The target is a short chain dehydrogenase from the Terrabacteria group, possibly just one domain of it. Its binding site is a largely helical surface, bordered by a strand and loops.

Target sequence: METTQKIALVTGGSRGLGRNSAIALSRKGIDVIVTYHTRKDEAESVVKEIEGNGRKAAALQLDAGDVSSFEAFESKLSNVHLEAFA

The starting binder is an antibody Fv: VH: QVQLQQSGAELARPGASVKLSCKATGYTFTDYIIQWVKQRPGQGMEWIGAINPYYGATRYTQKFKGKATLTADKSSSTAFMQLRSLASEDSAVYYCAREPSIFKGRDDTYWGQGTTLTVSS VL: QAVVTQESALTTSPGETVTLTCRSSTGAITEYNDVNWVQEKPDHLFTGLIGGITNRTPGVPARFSGSLIGDKAALTITGAQTEDEAIYFCALLYKDHWVFGGGTKLTVL

Modelled complex:
């Protein structure tokens, strides 16, 4: 099986430098997962902009200060990996 | 209207193999993961595994590695599960279900009607 | 290894509000987790009710709602109806697979 597609994970990608990085990556043909802690609306706005660039995107919640959010996040990333590619 | 139509009931002997089908309609088959679940009285619901129909990539719970094989046929929009070396504990109802999609922003799920497998000695 | 625990049975009456819970052996269920609720009616009729802990599947009646209560996921039926008599399963996404609870048999008398 050939794995040719890259997916970038941008932590804190809902605004500021993270948002700009996520959008820039999408312009380079890279699918993007952005994380947010509390601002789901902002993260979804970034997702819609990336989708408008013709790339796949998703917003996943992550609290860098809460270990339980890391385990849940890793579970969701496992499903994203299967959904997006092998 | 999303629909998953599963094949009809199966009666099999111990040691045989069976191939169950799950035909998807009402959406783009290759866009969503298809998962498979086993239901036995007293054992509850067990997740068997899942397949990405676009790439053919699969995952299995350890218990079902070597027992179940998941495949998909893009041209017929049909997912399949083969169960080998059948034994009485394989008697169950088997469901296919479409997983929610993170990339599509969809949290909805859809289930087939189930296929009853009876393994009688 | 995760074990998901639900009440084995609950009884309610038409018009009453009933809440079913879903608990994980691996720790609290939080807003970061993913939990689905599924209804099983006779003849293996499965209907997805709730995904993503709170999101009602299109076509599911508004009396069904999903939430977090303390460290558990919850399914609340506000104004239960006789056709809601069914078995309800929750499923928790854990690592790379789904773990189902044992199911709650809801009786509506």
């Amino acid at each position: 099986m050939e794995t040719t597609q890259k997916i970038a994970l941008v932590t804190g990608g809902s605004r500021g430098l993270g948002r700009n990085s996520a959008i820039a990556l999408s312009r380079k043909g890279i699918d993007v997962i952005v994380t947010y802690h509390t601002r789901k609306d902002e993260a979804e706005s970034v997702v819609k902009e990336i989708e408008g660039n013709g790339r796949k995107a998703a917003a996943l919640q992550l609290d860098a200060g809460d270990v339980s959010s890391f385990e849940a996040f890793e579970s969701k990333l496992s499903n994203v990996h299967l959904e997006a590619f092998a | 209207q999303v629909q998953l139509q599963q094949s009809g009931a199966e009666l099999a002997r111990p040691g045989a193999s069976v191939k169950l089908s799950c035909k998807a309609t009402g959406y783009t088959f290759t866009d969503y993961i298809i998962q498979w679940v086993k239901q036995r009285p007293g054992q509850g619901m067990e997740w068997i595994g899942a397949i990405n129909p676009y790439y053919g990539a699969t995952r299995y719970t350890q218990k079902f590695k070597g027992k179940a094989t998941l495949t998909a046929d893009k041209s017929s929009s049909t997912a399949f599960m083969q169960l080998r070396s059948l034994a009485s504990e394989d008697s169950a109802v088997y469901y296919c279900a479409r997983e929610p999609s993170i990339f599509k922003g969809r949290d909805d799920t859809y289930w087939g009607q189930g296929t009853t497998l009876t393994v009688s000695s | 290894q995760a074990v998901v625990t639900q009440e084995s049975a609950l009884t309610t009456s038409p018009g009453e509000t009933v809440t079913l819970t879903c608990r994980s052996s691996t720790g609290a269920i939080t807003e970061y987790n993913d939990v689905n609720w599924v209804q099983e009616k006779p003849d293996h009729l499965f209907t997805g009710l709730i995904g993503g802990i709170t999101n009602r599947t299109p076509g599911v009646p508004a009396r069904f709602s999903g939430s977090l209560i303390g460290d558990k996921a919850a399914l609340t039926i506000t104004g239960a109806q006789t056709e809601d008599e069914a078995i309800y399963f929750c499923a928790l996404l854990y690592k790379d697979h789904w773990v189902f609870g044992g199911g709650t048999k809801l009786t509506v008398l």

Binder residues are marked VH or VL, unmarked residues belong to the target, and numbering runs sequentially along each chain. All structures and outcomes are inferred from computation, not measured. Each step is compared with the baseline, the best design so far.

VH Ser101 hydrogen-bonds to Glu83, while VL Asn33 grazes Ala72 and Lys76. What do you predict VH Ser101Met with VL Asn33Asp does to target engagement? It probably weakens it, so the starting design remains the baseline. The variant cannot be placed reliably. Methionine lacks the hydroxyl that suits Glu83, a plausible cause, though either substitution could be responsible.

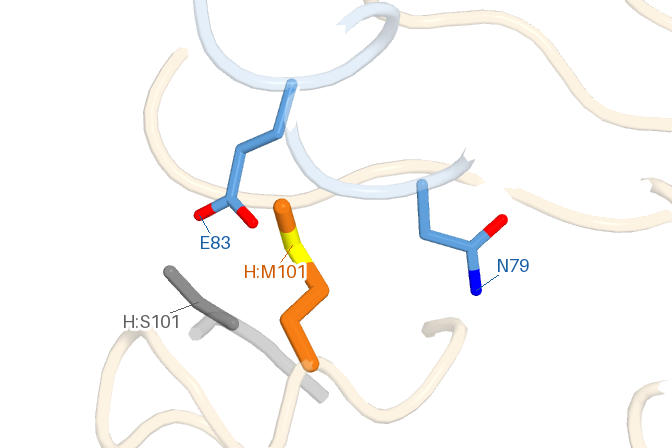
VH Ser101Met, overlaid on the earlier pose near Asn79 and Glu83, with the old side chain gray, the new one orange and target residues blue. Dashes in these pictures mark polar contacts in a single prediction; the discussion ignores those that don't recur across predictions.

In CDR-H3, VH Phe103 lies against the target's Lys56, Ala57, Ala58, Val80, Glu83 and Ala84. Is VH Phe103Leu affinity-enhancing, affinity-reducing or neutral? It is predicted to be affinity-enhancing and enters the baseline. Leucine keeps Ala58, Val80, Glu83 and Ala84, while VH Ile102 gains Lys76 and Asn79, and VH Tyr55 gains Ala86. A smaller hydrophobic side chain may let the loop settle closer to the helix.

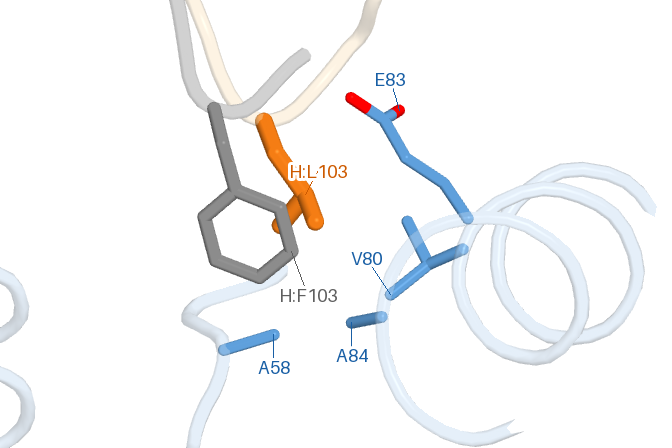
VH Phe103Leu among Ala58, Val80, Glu83 and Ala84, with the old binder overlaid on the new pose.

VL Tyr32 rests on Gln61, Asp63 and Ser69, hydrogen-bonding to Asp63 and, through its backbone, to Lys76. VL Leu93 meets Ser75, Lys76 and Asn79. Will VL Tyr32Glu with VL Leu93Thr bind worse? Yes, far worse by prediction, and both are dropped. No dependable pose emerges. Glutamate may repel Asp63 and threonine offers less hydrophobic surface, but their effects cannot be separated.

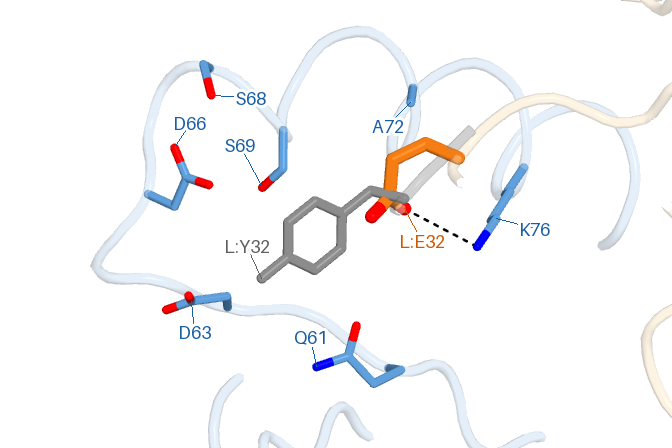
VL Tyr32Glu, with Gln61, Asp63, Ser69 and Lys76 among its neighbours.

VH Ala57 touches Ala86, and VH Ser101 still bonds to Glu83. Which word describes the expected binding consequence of VH Ala57Leu with VH Ser101Asp? Decline, and a steep one, so the baseline holds. The variant's placement is uncertain. Aspartate would face a like charge at Glu83, and leucine might crowd the end of the target chain.

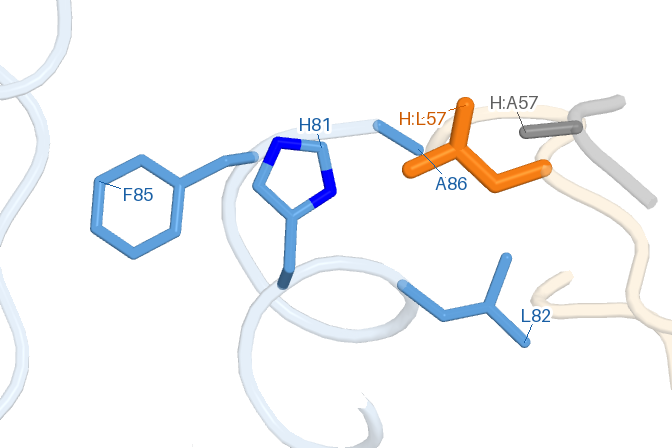
VH Ala57Leu, overlaid on the earlier pose near Leu82, Phe85 and Ala86.

In CDR-H2, VH Asn52 hydrogen-bonds to the backbone of Leu82 and Glu83, while VH Tyr55 bonds to Lys56 and touches Ala86. Suppose VH Asn52Ser and VH Tyr55Lys were present: would the binder be poorer? No, it is predicted to be better, and both are kept. Serine preserves the backbone bonds and nestles against Leu82, while lysine only brushes Ala86. VH Arg59 gains a bond to Ser78 and VL Tyr94 reaches Glu71, though VH Leu103 leaves Ala84. The shorter serine may allow a closer approach, but the credit belongs to the pair.

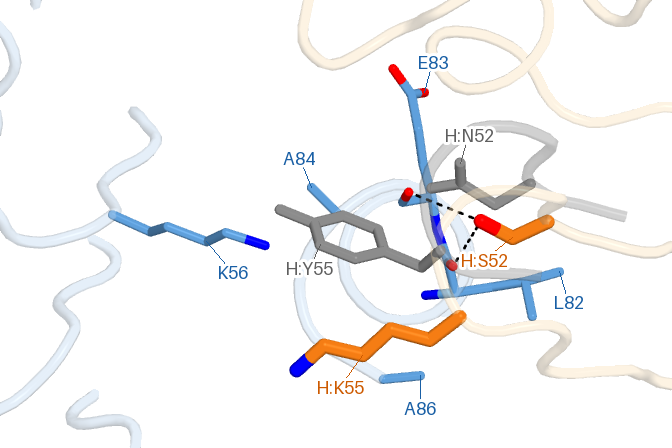
VH Asn52Ser and VH Tyr55Lys near Lys56, Leu82, Glu83 and Ala86.

VH Ile102 sits against Lys76, Asn79 and Val80. Is VH Ile102Asn positive, negative or null for predicted affinity? Negative, most likely, so the baseline is unchanged. Asparagine trades those contacts for Leu60, and VH Glu99 loses its bond to Asn79. New contacts from VL Asp34 to Lys76 and VL Asp96 to Ser78 apparently fail to repay the lost packing.

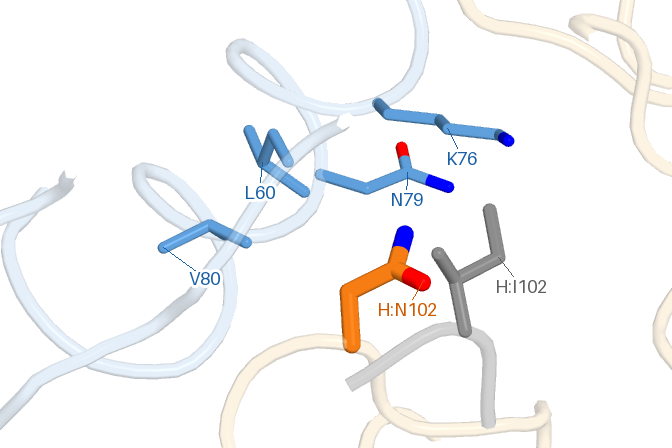
VH Ile102Asn beside Leu60, Lys76, Asn79 and Val80.

VH Ser52 holds the backbone of Leu82 and Glu83, and the backbone of VL Lys95 bonds to Glu71 and Ser75. What do you predict for engagement with VH Ser52Ile and VL Lys95Thr? It is probably much weaker, and neither is kept. Isoleucine touches the same residues without hydrogen bonds. Threonine's backbone bonds to Ser75 and Ser78, and VL Tyr94 loses Glu71. Removing serine's hydroxyl is a likely cost, though the CDR-L3 changes may contribute.

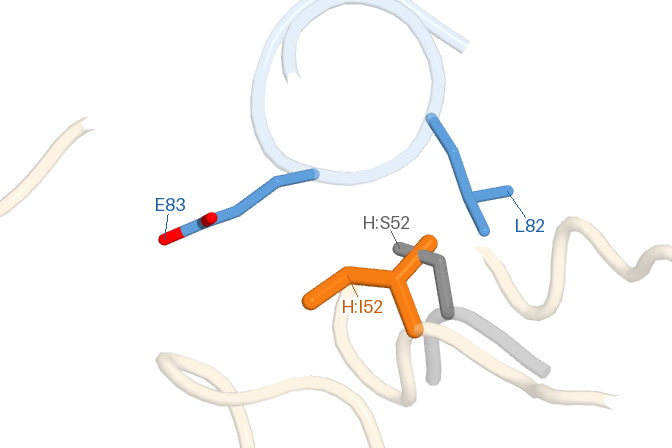
VH Ser52Ile beside Leu82 and Glu83.

In CDR-L3, VL Leu93 lies along Ser75, Lys76 and Asn79. How would you classify VL Leu93Trp for affinity? It is modelled as strongly affinity-reducing, so leucine stays. Tryptophan hydrogen-bonds to Ser75 but leaves Lys76. Although VH Leu103 regains Ala84, VH Glu99 and VH Ile102 lose Asn79, and VL Tyr32 no longer rests on Asp63. The bulky ring probably disturbs more than its new bonds are worth.

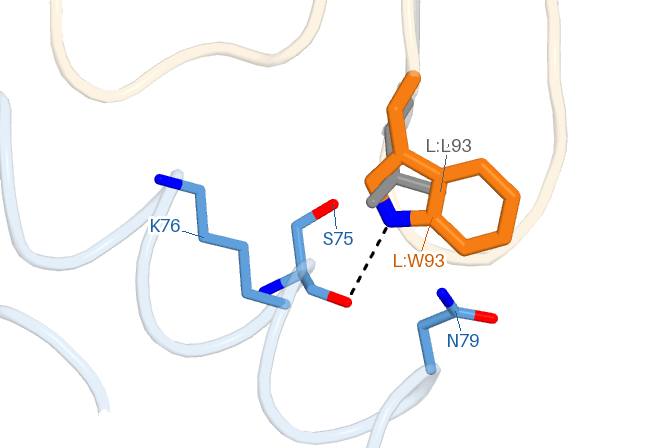
VL Leu93Trp beside Ser75, Lys76 and Asn79.

VH Tyr54 leans on Lys56 and hydrogen-bonds to it. Is VH Tyr54Trp going to bind worse? No, about equally in the prediction, and the baseline keeps tyrosine. Tryptophan retains the packing without the bond, suggesting that an aromatic ring is enough here.

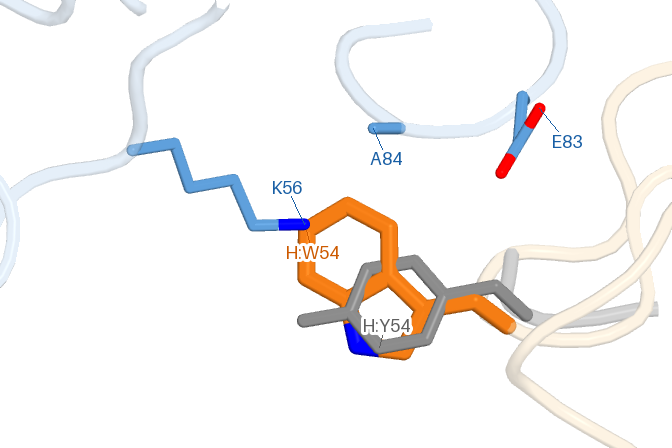
VH Tyr54Trp near Lys56, Glu83 and Ala84.

VH Ile102 still meets Lys76, Asn79 and Val80, while VL Asp96 scarcely reaches Ser78. What is the expected binding consequence of VH Ile102Asn with VL Asp96Ser? Improvement, and both join the baseline. Asparagine touches Leu60 and Lys76, while serine bonds to Ser78 and, through its backbone, to Ser75. VH Ala57 gains Leu82, VH Arg59 gains Asn79 and VL Lys95 settles against Glu71, though VH Glu99 loses Asn79 and VH Leu103 loses Ala58 and Val80. Since VH Ile102Asn alone harms the same baseline, VL Asp96Ser makes the difference, perhaps because a small, neutral side chain fits the helix more closely.

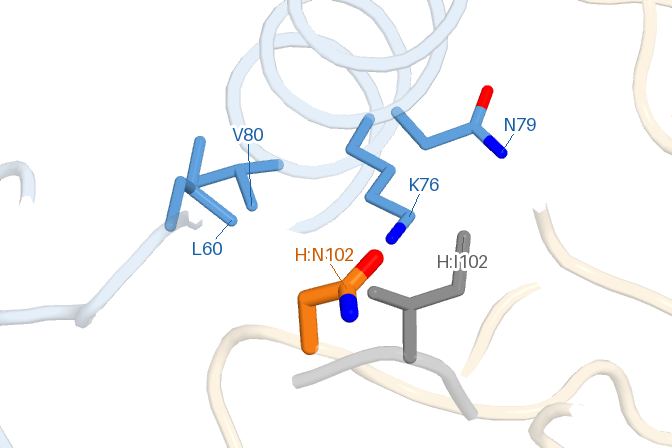
VH Ile102Asn with Leu60, Lys76, Asn79 and Val80.

VH Tyr54 bonds to Lys56 and touches Ala84, and VH Asn102 contacts Leu60 and Lys76. Suppose VH Tyr54Arg and VH Asn102Asp were present: would the binder be poorer? Yes, it is predicted to be much poorer, and both are discarded. Arginine brings positive charge near Lys56, aspartate only skims its neighbours, and CDR-H2 loses some packing against Leu82 and Glu83. Repulsion and an acid beside hydrophobic Leu60 and Val80 could each contribute.

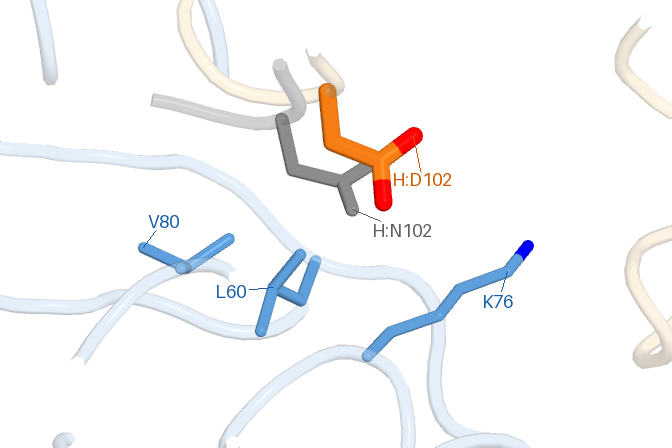
VH Asn102Asp near Leu60, Lys76 and Val80.

With VH Tyr54 now touching Ala84 as well as bonding to Lys56, how would you rate VH Tyr54Trp for predicted affinity? Null, most likely, so tyrosine remains. Tryptophan keeps Ala84 but drops the Lys56 bond, and VH Ala57 loses Leu82. The hydroxyl again seems dispensable.

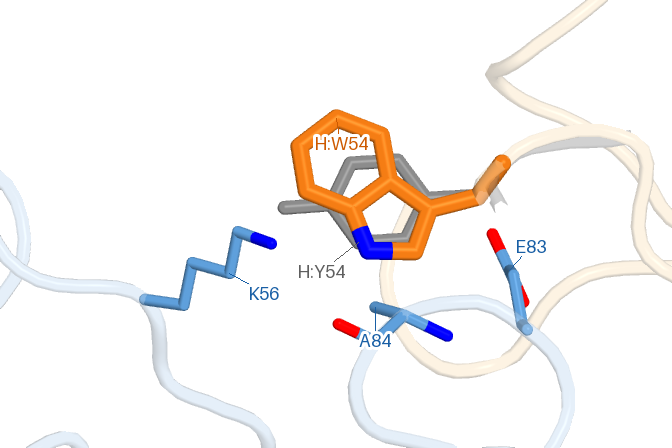
VH Tyr54Trp beside Lys56, Glu83 and Ala84.

VH Arg59 hydrogen-bonds to Ser78 and Asn79, while VH Asn102 rests on Leu60 and Lys76. What do you predict VH Arg59Asn with VH Asn102Asp does to engagement? It probably weakens it, leaving the baseline intact. The new asparagine only grazes Leu82, and aspartate barely reaches Leu60 and Val80. Asparagine seems too short to replace arginine's bonds, but aspartate may share the blame.

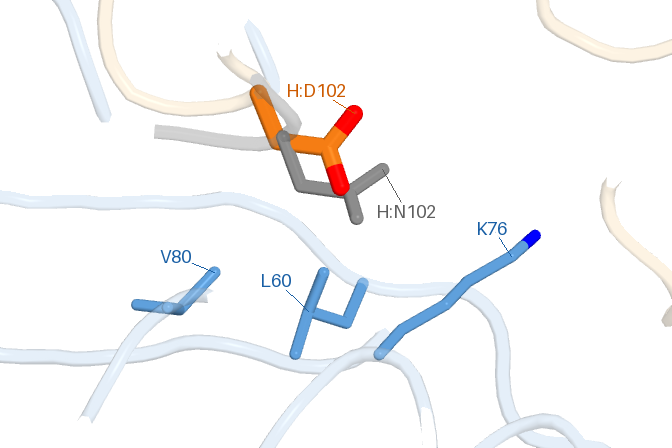
VH Asn102Asp with Leu60, Lys76 and Val80.

VH Ala57 is tucked against Leu82 and Ala86. Is VH Ala57Arg affinity-enhancing, affinity-reducing or neutral? It is computed to be affinity-reducing, so alanine stays. Arginine adds a bond to the Ala86 backbone but gives up Leu82, and VH Ser52 loses packing against Glu83. This spot seems to suit a small nonpolar group.

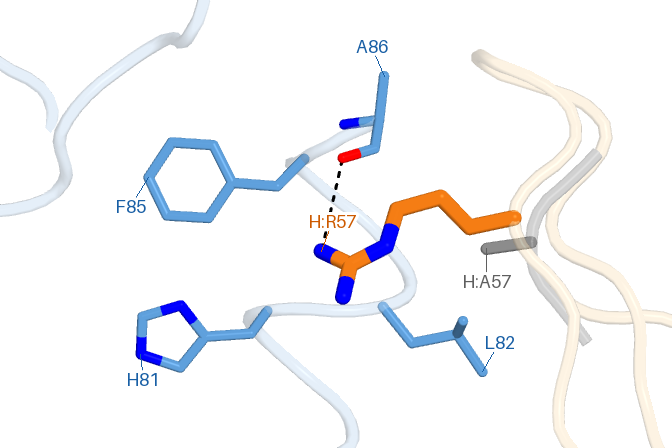
VH Ala57Arg near Leu82, Phe85 and Ala86.

VH Gly105, in CDR-H3, makes no lasting contact with the target. Is VH Gly105Lys going to bind worse? No, it is predicted to bind better and becomes the baseline. Lysine forms a salt bridge with Glu51 and hydrogen-bonds to the backbone of the target's Ala57. VH Leu103 gains that alanine and Val80, while VH Lys55 loses Ala86 and VH Asn102 loses Lys76. The long, positive side chain probably helps by extending the interface to an acid that glycine cannot reach.

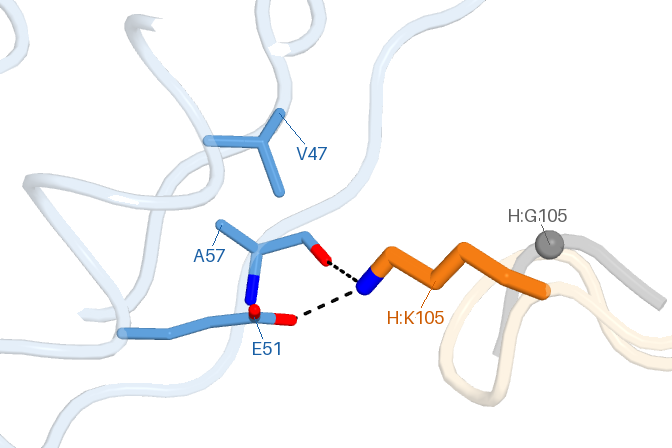
VH Gly105Lys near the target's Val47, Glu51 and Ala57.

VH Tyr54 still contacts Lys56 and Ala84. Which word describes the expected binding consequence of VH Tyr54Arg alone? Decline, a large one, and tyrosine is retained. Arginine again approaches Lys56, and packing is lost from VH Ser52 to Glu83 and VH Ala57 to Leu82, despite added CDR-H3 contacts. Because tryptophan is tolerated, repulsion and the missing ring are likelier causes than the missing hydrogen bond.

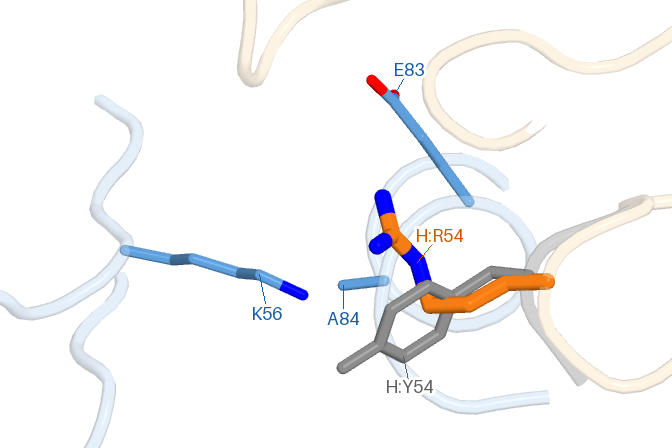
VH Tyr54Arg near Lys56, Glu83 and Ala84.

VL Thr54, in CDR-L2, has no consistent partner on the target. Is VL Thr54Ser positive, negative or null for predicted affinity? Null, most likely, and it is not adopted. Serine finds no partner either, as one would expect of a conservative change outside the interface.

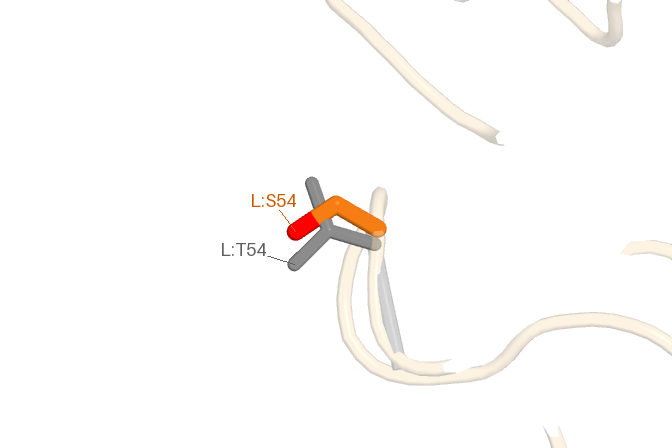
VL Thr54Ser, with no target residue close enough to draw.

The best design carries VH Asn52Ser, VH Tyr55Lys, VH Ile102Asn, VH Phe103Leu, VH Gly105Lys and VL Asp96Ser. It is predicted to bind far better than the start, with a confidently modelled interface.

Final sequence: VH: QVQLQQSGAELARPGASVKLSCKATGYTFTDYIIQWVKQRPGQGMEWIGAISPYKGATRYTQKFKGKATLTADKSSSTAFMQLRSLASEDSAVYYCAREPSNLKKRDDTYWGQGTTLTVSS VL: QAVVTQESALTTSPGETVTLTCRSSTGAITEYNDVNWVQEKPDHLFTGLIGGITNRTPGVPARFSGSLIGDKAALTITGAQTEDEAIYFCALLYKSHWVFGGGTKLTVL

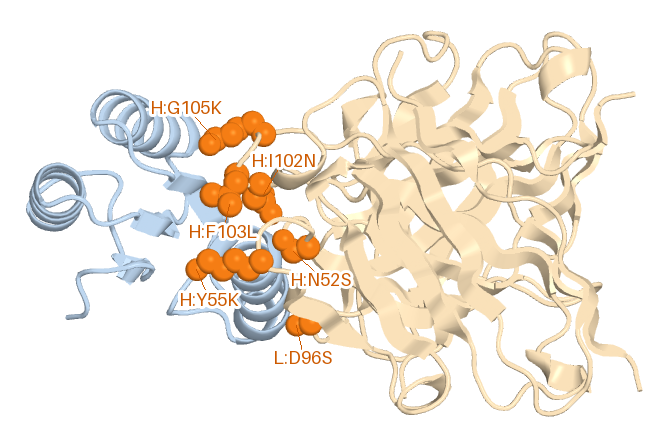
The final complex, with the target pale blue, the binder pale orange and the changed side chains as orange spheres.

The predictions favor a binder that lines the target's helix with hydrogen bonds and compact packing. That means small hydroxyl side chains at VH 52 for the Leu82 and Glu83 backbone, at VH 101 for Glu83 and at VL 96 for Ser78, plus a long donor at VH 59 for Ser78 and Asn79. Tyrosine at VL 32 covers Gln61 and Asp63. These preferences come from paired substitutions, so most are tentative.

Single substitutions favor leucine over the aromatics tried at VH 103 and VL 93, alanine at VH 57, an aromatic ring at VH 54, and lysine at VH 105 to reach Glu51. Asparagine at VH 102 is favored only alongside serine at VL 96. The predictions argue against arginine facing Lys56, against bulk that gains a hydrogen bond at the expense of neighbouring contacts and, less certainly, against acids at VH 101, VH 102 and VL 32.